# Antibody replacements against a bacterial two-component system response regulator

The target is a bacterial two-component system response regulator: MTELPIDENTPRILIVEDEPKLGQLLIDYLRAASYAPTLINHGDKVLPYVRQTPPDLILLDLMLPGTDGLTLCREIRRFSDIPIVMVTAKIEEIDRLLGLEIGADDYICKPYSPREVVARVKNHFAPL

The starting antibody Fv, with its heavy chain (HC) and light chain (LC) each numbered sequentially, is: VH: QITLKESGPTLVKPTQTLTLTCTVSGFSLTRSSVHWIRQPPGKALEWLGVISRFDTKHYNAAFMSRLTITKDNSKNQVVLTMNNMDPVDTATYYCARLLGRIGILDYWGQGTLVTVSS VL: DIQMTQSPSSLSASVGDRVTITCKASQDIENYLAWYQQKPGKAPKLLIYDATSRYTGVPDRFSGSGYGTDFTFTISSLQPEDIATYFCQQGYDRPITFGQGTKLEIK

Predicted starting complex, target first:
């Protein structure tokens, strides 16, 4: 935290992903796109982080050790409107998640291109 | 210079619908949420609701059946609509911007007093 | 909803006095507490956020302390321009809720 650049215009992206190689890949692509990514690999660490150091967008994997992504999305909506992009392994789960109205802003199905993720993140920060 | 300003009618009759507009300057509605808060004379502030930068809304359950918040990013306007006004709804209405930390409101409009009476 | 109970409701003090106002939350809100000053006919002005941090431009005679449920706001040496109503606000869970305020007057 103290080593990160503090620039009010650099969007901070929280990546919640338990697969180390995928997490690192997302970090590398988001940094190359001039974002400030942070990786959390365990669901139990997410809520304390979001409350204390609120990011500008969250990429949230559905399946996590500890507190799962569905629960995290609901809990974050109790206090925050930070954009949440849910990541799921099964395309058919997107329709179920939409029907539950959990408060997510977008959904991405694995496997995904890192460029697709960056493009979706850019859309959430683009001027209208 | 960051500013918010509330505008709309100052007198509303019971059962009528109140419409207030918050006009913002110095920041973009695509990057910040705007909250509505009211203060009945001599009483505590009451949070009404919020509209996020992506138009996601969250209303206080006590008002949600009569409350709508909308916005127009290109006009820098956030609009509060409250149906079925009653004399107990007499209050000063404020819009406010979220500081970059959760739950903290650093810039407030000057407020507009809305009186509900026959 | 999280209830914020503030005491005292009113307070009269002399210039130079130390003033203390308390705020109690009905559940643990960690440090998600703010203090505001409101002068008659004016919008609230943020003084303290995260229970203890002074907002930009706020004089150092204003301070806050506490964590969890019990919070204290202090003016170390009251000045004439400090006549106002002061209130706390929790930002832990929605709906955001406010204390009923403490009206501060000069003796």
């Amino acid at each position: 935290m103290t080593e990160l650049p503090i620039d009010e215009n650099t969007p901070r992206i929280l990546i919640v992903e338990d697969e180390p190689k995928l997490g690192q890949l997302l970090i590398d692509y988001l940094r190359a796109a001039s974002y400030a990514p942070t990786l959390i690999n365990h669901g139990d660490k997410v809520l304390p982080y979001v409350r204390q150091t609120p990011p500008d967008l969250i990429l949230l994997d559905l399946m996590l050790p500890g507190t799962d992504g569905l629960t995290l999305c609901r809990e974050i909506r109790r206090f925050s409107d930070i954009p949440i992009v849910m990541v799921t392994a099964k395309i058919e789960e997107i329709d179920r998640l939409l029907g539950l109205e959990i408060g997510a802003d977008d959904y991405i199905c694995k496997p995904y291109s890192p460029r697709e993720v960056v493009a979706r993140v850019k859309n959430h920060f683009a001027p209208l | 210079q960051i500013t918010l300003k509330e505008s709309g009618p100052t007198l509303v009759k019971p059962t009528q619908t109140l419409t207030l507009t918050c006009t913002v300057s110095g920041f973009s509605l695509t990057r910040s949420s705007v909250h509505w808060i009211r203060q009945p004379p001599g009483k505590a502030l009451e949070w009404l609701g919020v509209i996020s930068r992506f138009d996601t809304k969250h209303y206080n359950a006590a008002f949600m059946s009569r409350l709508t918040i909308t916005k127009d990013n290109s006009k820098n306007q956030v609009v509060l609509t409250m149906n079925n006004m009653d004399p107990v709804d007499t209050a000063t209405y404020y819009c406010a911007r979220l500081l970059g930390r959760i739950g903290i409101l650093d810039y407030w409009g000057q407020g507009t007093l809305v009186t509900v009476s026959s | 909803d999280i209830q914020m109970t503030q005491s005292p409701s009113s307070l009269s003090a002399s210039v130079g006095d130390r003033v203390t106002i308390t705020c109690k939350a009905s559940q643990d809100i960690e440090n998600y507490l703010a203090w505001y000053q409101q002068k008659p006919g004016k919008a609230p002005k943020l003084l303290i956020y995260d229970a203890t941090s002074r907002y930009t431009g706020v004089p150092d005679r204003f301070s806050g302390s506490g964590y969890g449920t019990d919070f204290t706001f202090t003016i170390s040496s009251l000045q004439p321009e400090d006549i106002a109503t002061y209130f706390c606000q929790q930002g832990y869970d929605r709906p955001i809720t406010f204390g009923q305020g403490t009206k501060l007057e000069i003796k």

All structures and binding outcomes here are computed, and none has been measured.

## HC F54H and LC R94N

HC Phe54 rests on target Pro83 and His124. LC Arg94 lies along target Arg78, Phe79 and Ser80 and forms a salt bridge with Asp81. With the starting design as the baseline, replacing both lowers predicted affinity, so the start stays.

The mutant cannot be placed reliably on the target. Losing a hydrophobic ring, a positive charge or both could be responsible.

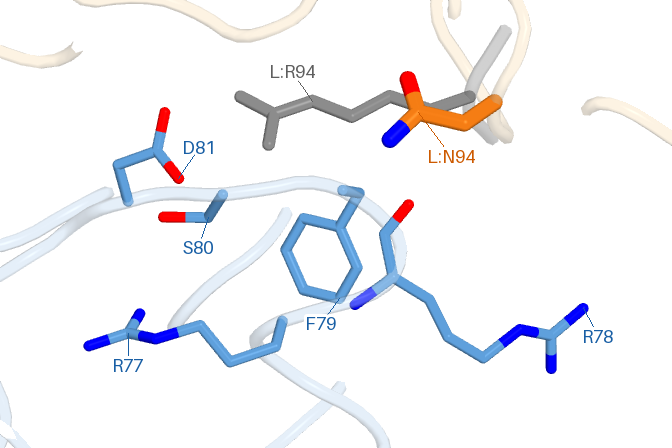
LC R94N laid onto the earlier pose near target Arg78 and Asp81, with the old side chain gray, the new one orange and target residues blue. These views use one predicted model apiece and draw its polar contacts as dashes; only those that persist from model to model count as bonds in the text.

## LC Y32W and LC Y92D

Both tyrosines lean on target Arg51, and LC Tyr32 hydrogen-bonds to the backbone there and at Gln52. What these replacements produce is weaker predicted binding, and both are dropped.

No trustworthy pose emerges, so lost aromatic packing at LC position 92 is only a guess at the cause.

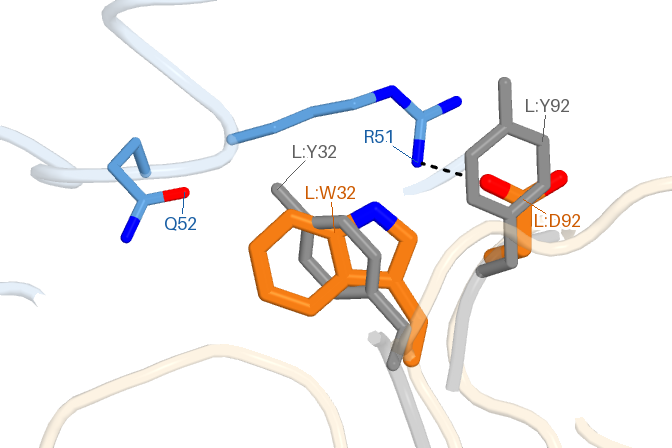
LC Y32W and LC Y92D beside target Arg51 and Gln52.

## HC S52R and HC R53Q

HC Ser52 touches target Asp81, and HC Arg53 touches target Phe125. Checked in silico, this mutant looks like a large upgrade and becomes the best design so far.

HC Arg52 forms a salt bridge with target Asp81, while HC Gln53 only grazes the surface. The antibody shifts, bringing HC Arg101 against target Arg12 and Pro54. The new charge pair plausibly outweighs repulsion from nearby target Arg77, though neither replacement can take sole credit.

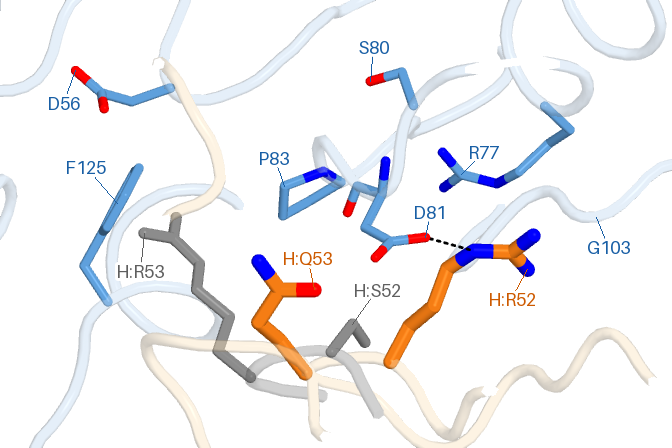
HC S52R and HC R53Q near target Arg77, Asp81, Pro83 and Phe125.

## HC F54L

HC Phe54 now sits against target Asp105 and His124. Set against the best design so far, the leucine mutant is inferior in predicted binding, so phenylalanine stays.

Leucine reaches the same partners, but the pose moves and HC Arg101 loses its packing against target Arg12. A broad, flat ring may fit this patch better than a branched side chain.

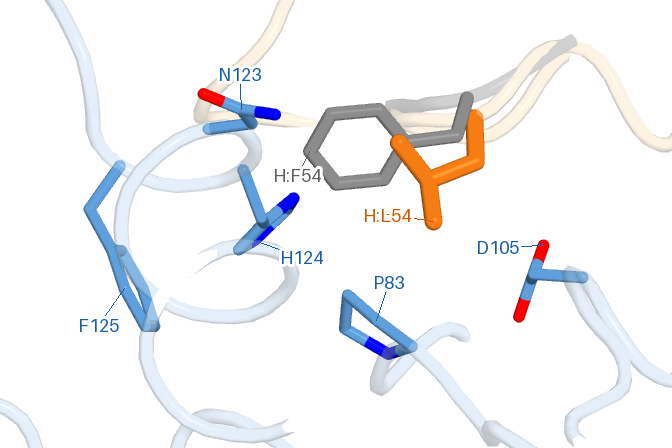
HC F54L near target Pro83, Asp105 and His124.

## HC G103N and LC Y32W

HC Gly103 has no lasting target contact, while LC Tyr32 lies against target Arg51 and hydrogen-bonds to its backbone. In the prediction, this mutant seems to bind more strongly than the best design so far, and both replacements are kept.

LC Trp32 gives up the hydrogen bond but spans target Arg51 and Phe79, and HC Asn103 brushes that same phenylalanine. Wider coverage of this patch may explain the pair's gain.

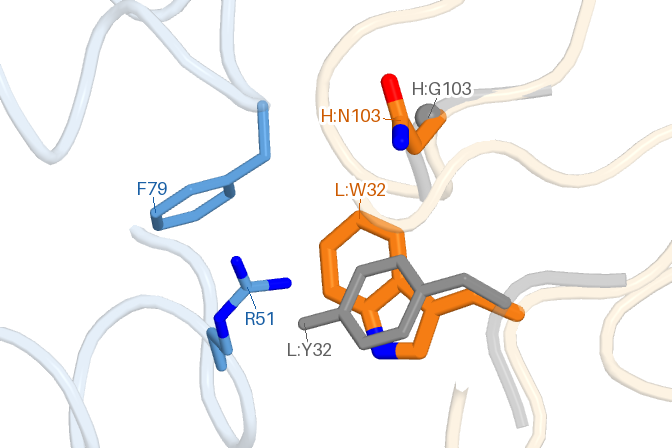
LC Y32W and HC G103N beside target Arg51 and Phe79.

## HC R31W and HC R101V

HC Arg31 hydrogen-bonds to the target backbone at Phe125 and Ala126. HC Arg101 touches target Leu4 and Arg12 and pairs with Asp56. Relative to the best design so far, the replacements sharply lower predicted affinity and are discarded.

In a shifted pose, HC Trp31 meets target Asn123, His124 and Ala126, and HC Val101 meets target Asp81 and Ile82. These contacts may be poor compensation for the lost salt bridge, although the bulky tryptophan could also be at fault.

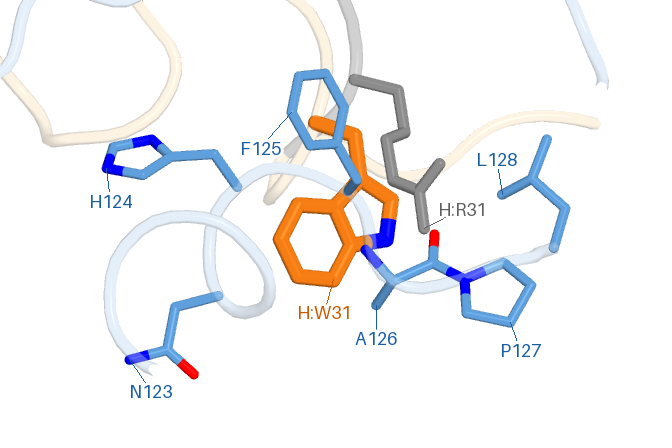
HC R31W near target Asn123, His124, Phe125 and Ala126.

## HC F54L on the updated design

HC Phe54 still contacts target Asp105 and His124. What leucine produces here is weaker modelled binding, so it is again set aside.

It keeps target Asp105 but loses His124, again suggesting that the ring covers this surface better.

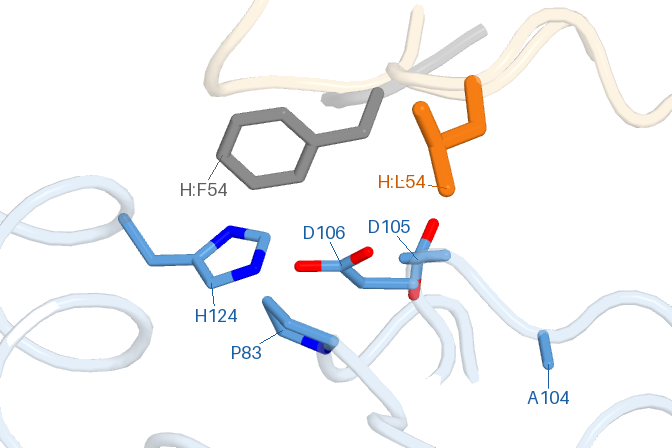
HC F54L with target Pro83, Asp105 and His124.

## HC L99D

HC Leu99 touches target Thr2. Checked in silico, aspartate looks like an upgrade and is carried forward.

HC Asp99 has no persistent target contact. Elsewhere, HC Arg101 gains a hydrogen bond to the backbone of target Thr10, while HC Arg31 loses its bonds to the target backbone. The benefit may be indirect, perhaps through the acid positioning its own loop, but the contacts do not settle it.

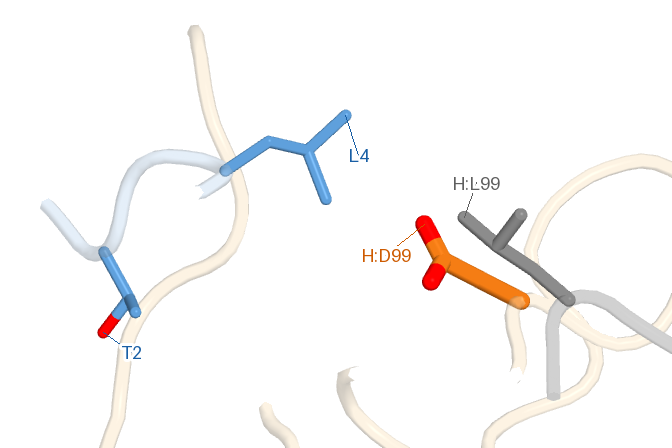
HC L99D near target Thr2 and Leu4.

## HC F54L and HC G100T

HC Phe54 covers target Pro83, Asp105 and His124, while HC Gly100 skims target Pro54. Set against the best design so far, this mutant is indistinguishable in predicted binding and is not adopted.

HC Leu54 retains only target Asp105, and HC Thr100 reaches target Asp81. That added contact might offset the cost of leucine.

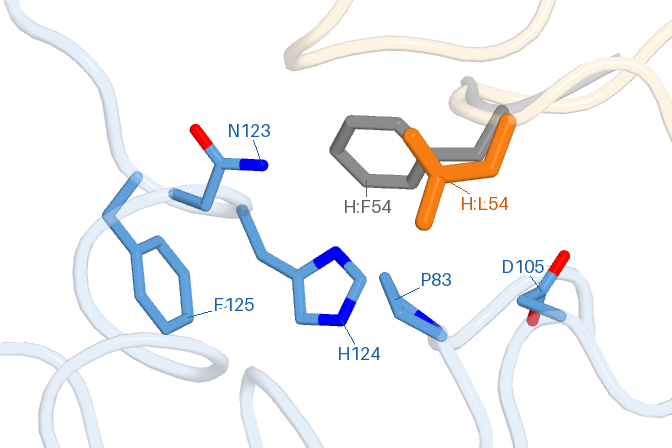
HC F54L beside target Pro83, Asp105 and His124.

## HC R52S and LC S53F

HC Arg52 lies against target Arg77 and pairs with Asp81, whereas LC Ser53 has no regular partner. The mutant seems, by computation, to bind far less strongly than the best design so far, and is rejected.

Neither new residue holds onto the target, and HC Thr56 loses its hydrogen bond to target Asp105. Removing the arginine's salt bridge is the likeliest cause, though an effect of LC Phe53 cannot be excluded.

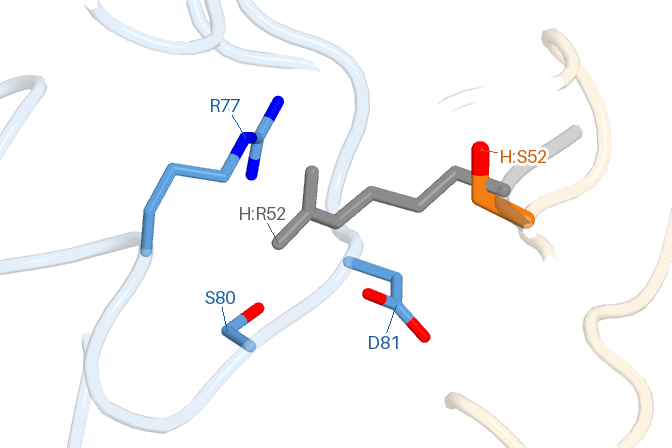
HC R52S near target Arg77, Ser80 and Asp81.

## LC R94Q

LC Arg94 shares a backbone hydrogen bond with target Arg78, touches Ser80 and forms a salt bridge with Asp81. With the best design so far as the baseline, glutamine greatly lowers predicted affinity, so arginine stays.

Glutamine preserves the backbone bond and even hydrogen-bonds to target Asp81, but loses the salt bridge and the Ser80 contact. With nothing else replaced, this suggests that a neutral hydrogen bond cannot stand in for the charge pair.

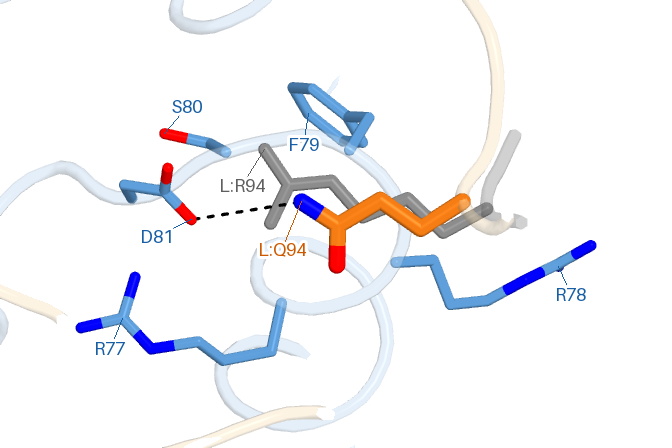
LC R94Q beside target Arg78, Ser80 and Asp81.

## HC I104A and LC N31K

Neither HC Ile104 nor LC Asn31 consistently touches the target. What their replacement produces is essentially unaltered predicted binding, and neither change is kept.

LC Lys31 gains a hydrogen bond to target Gln52, while LC Trp32 loses contact with target Phe79. The two effects may cancel, or both may be small.

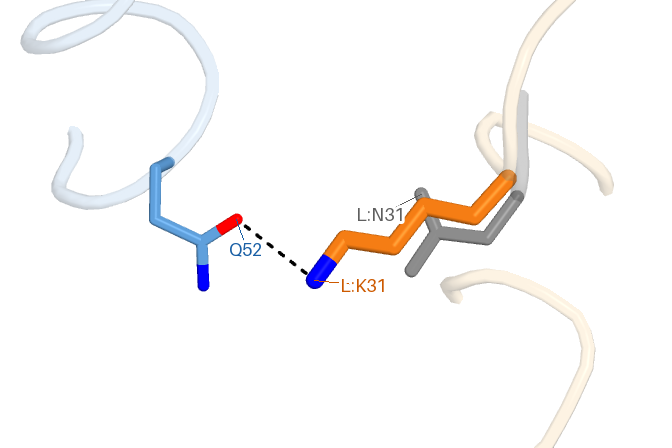
LC N31K near target Gln52.

## LC R54N and LC R94N

LC Arg54 has no stable target contact, while LC Arg94 engages target Arg78, Ser80 and Asp81. Checked in silico, the double asparagine mutant looks like a major downgrade and is dropped.

LC Asn54 remains unengaged. LC Asn94 hydrogen-bonds to the target backbone at Arg77 and Arg78 but no longer reaches Asp81. As with glutamine, the missing salt bridge probably matters more than the added hydrogen bonds.

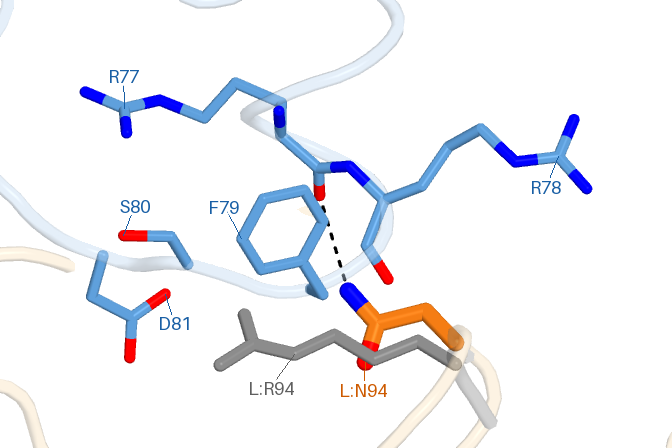
LC R94N near target Arg77, Arg78 and Asp81.

## HC G100T

HC Gly100 makes only glancing contact with target Pro54. Set against the best design so far, the threonine mutant shows about the same predicted binding, so glycine remains.

Threonine settles against target Asp81 and Ile82. HC Gln53 gains a hydrogen bond to the backbone of target Asp81 as HC Asn103 loses its bond to target Phe79, apparently an even trade.

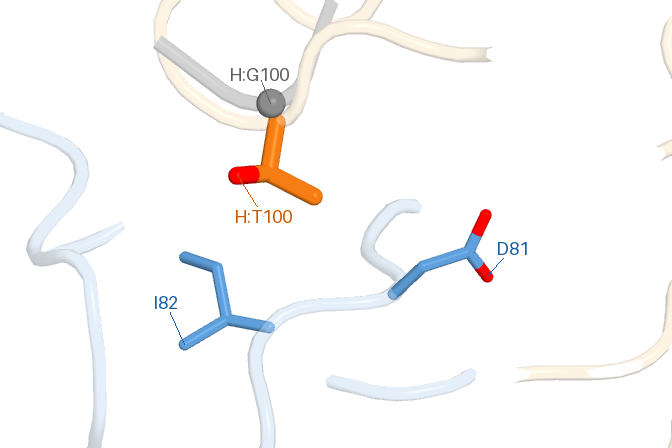
HC G100T beside target Asp81 and Ile82.

## HC G100T and LC I96L

HC Gly100 just reaches target Pro54, and LC Ile96 has no sustained target contact. This mutant seems, in the model, to bind about as strongly as the best design so far, which stays in place.

Threonine again meets target Asp81 and Ile82, with the same exchange of hydrogen bonds. LC Leu96 finds no partner, and a new contact between HC Ser28 and target Leu128 brings no evident benefit.

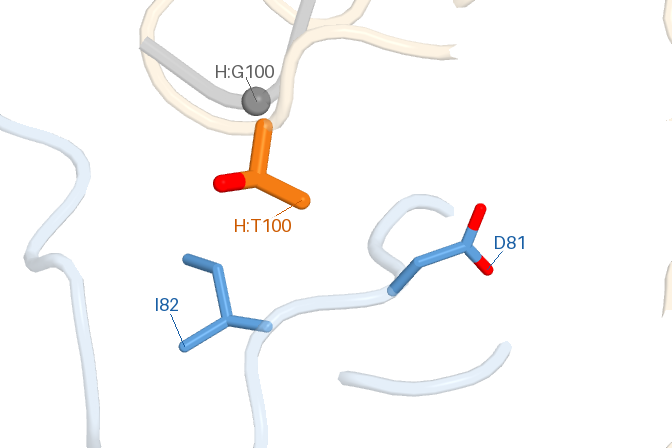
HC G100T with target Asp81 and Ile82.

## The resulting design

The best design overall carries HC S52R, R53Q, L99D and G103N, plus LC Y32W. It is predicted to bind far better than the start, with a confidently modelled interface.

Its sequence is: VH: QITLKESGPTLVKPTQTLTLTCTVSGFSLTRSSVHWIRQPPGKALEWLGVIRQFDTKHYNAAFMSRLTITKDNSKNQVVLTMNNMDPVDTATYYCARLDGRINILDYWGQGTLVTVSS VL: DIQMTQSPSSLSASVGDRVTITCKASQDIENWLAWYQQKPGKAPKLLIYDATSRYTGVPDRFSGSGYGTDFTFTISSLQPEDIATYFCQQGYDRPITFGQGTKLEIK

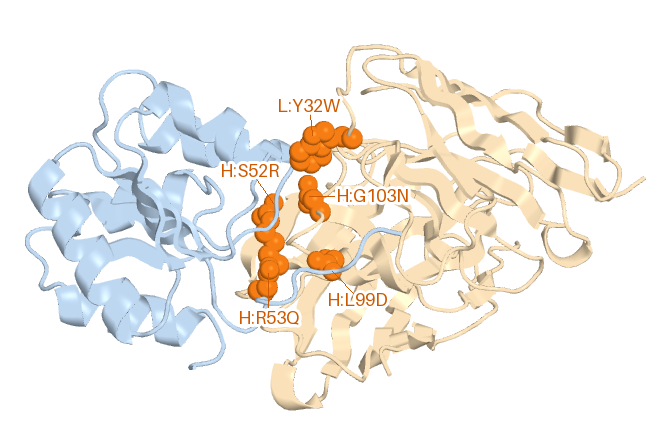
The whole final complex, with the target pale blue, the binder pale orange and side chains that differ from the start as orange spheres.

## What this target wants from a binder

Above all, the predictions favor positive charge around target Asp81. HC Arg52 and LC Arg94 form salt bridges with it, supported by hydrogen bonds from HC Ser33 and HC His35. The evidence is cleanest for LC Arg94, which is tested alone. Further charge pairs join HC Arg101 to target Asp56 and LC Asp93 to target Arg78.

Aromatic side chains appear to suit the surrounding patches: HC Phe54 on target Pro83, Asp105 and His124, LC Trp32 across target Arg51 and Phe79, and LC Tyr92 on target Arg51. At HC position 99, aspartate is favored over leucine despite lacking a steady contact.

The predictions argue against neutral amides at LC position 94 and, less firmly, against removing the arginines at HC positions 52 and 101 or shrinking HC Phe54 to leucine. Extra contacts from HC Thr100 or LC Lys31 come with losses elsewhere and offer no clear predicted gain.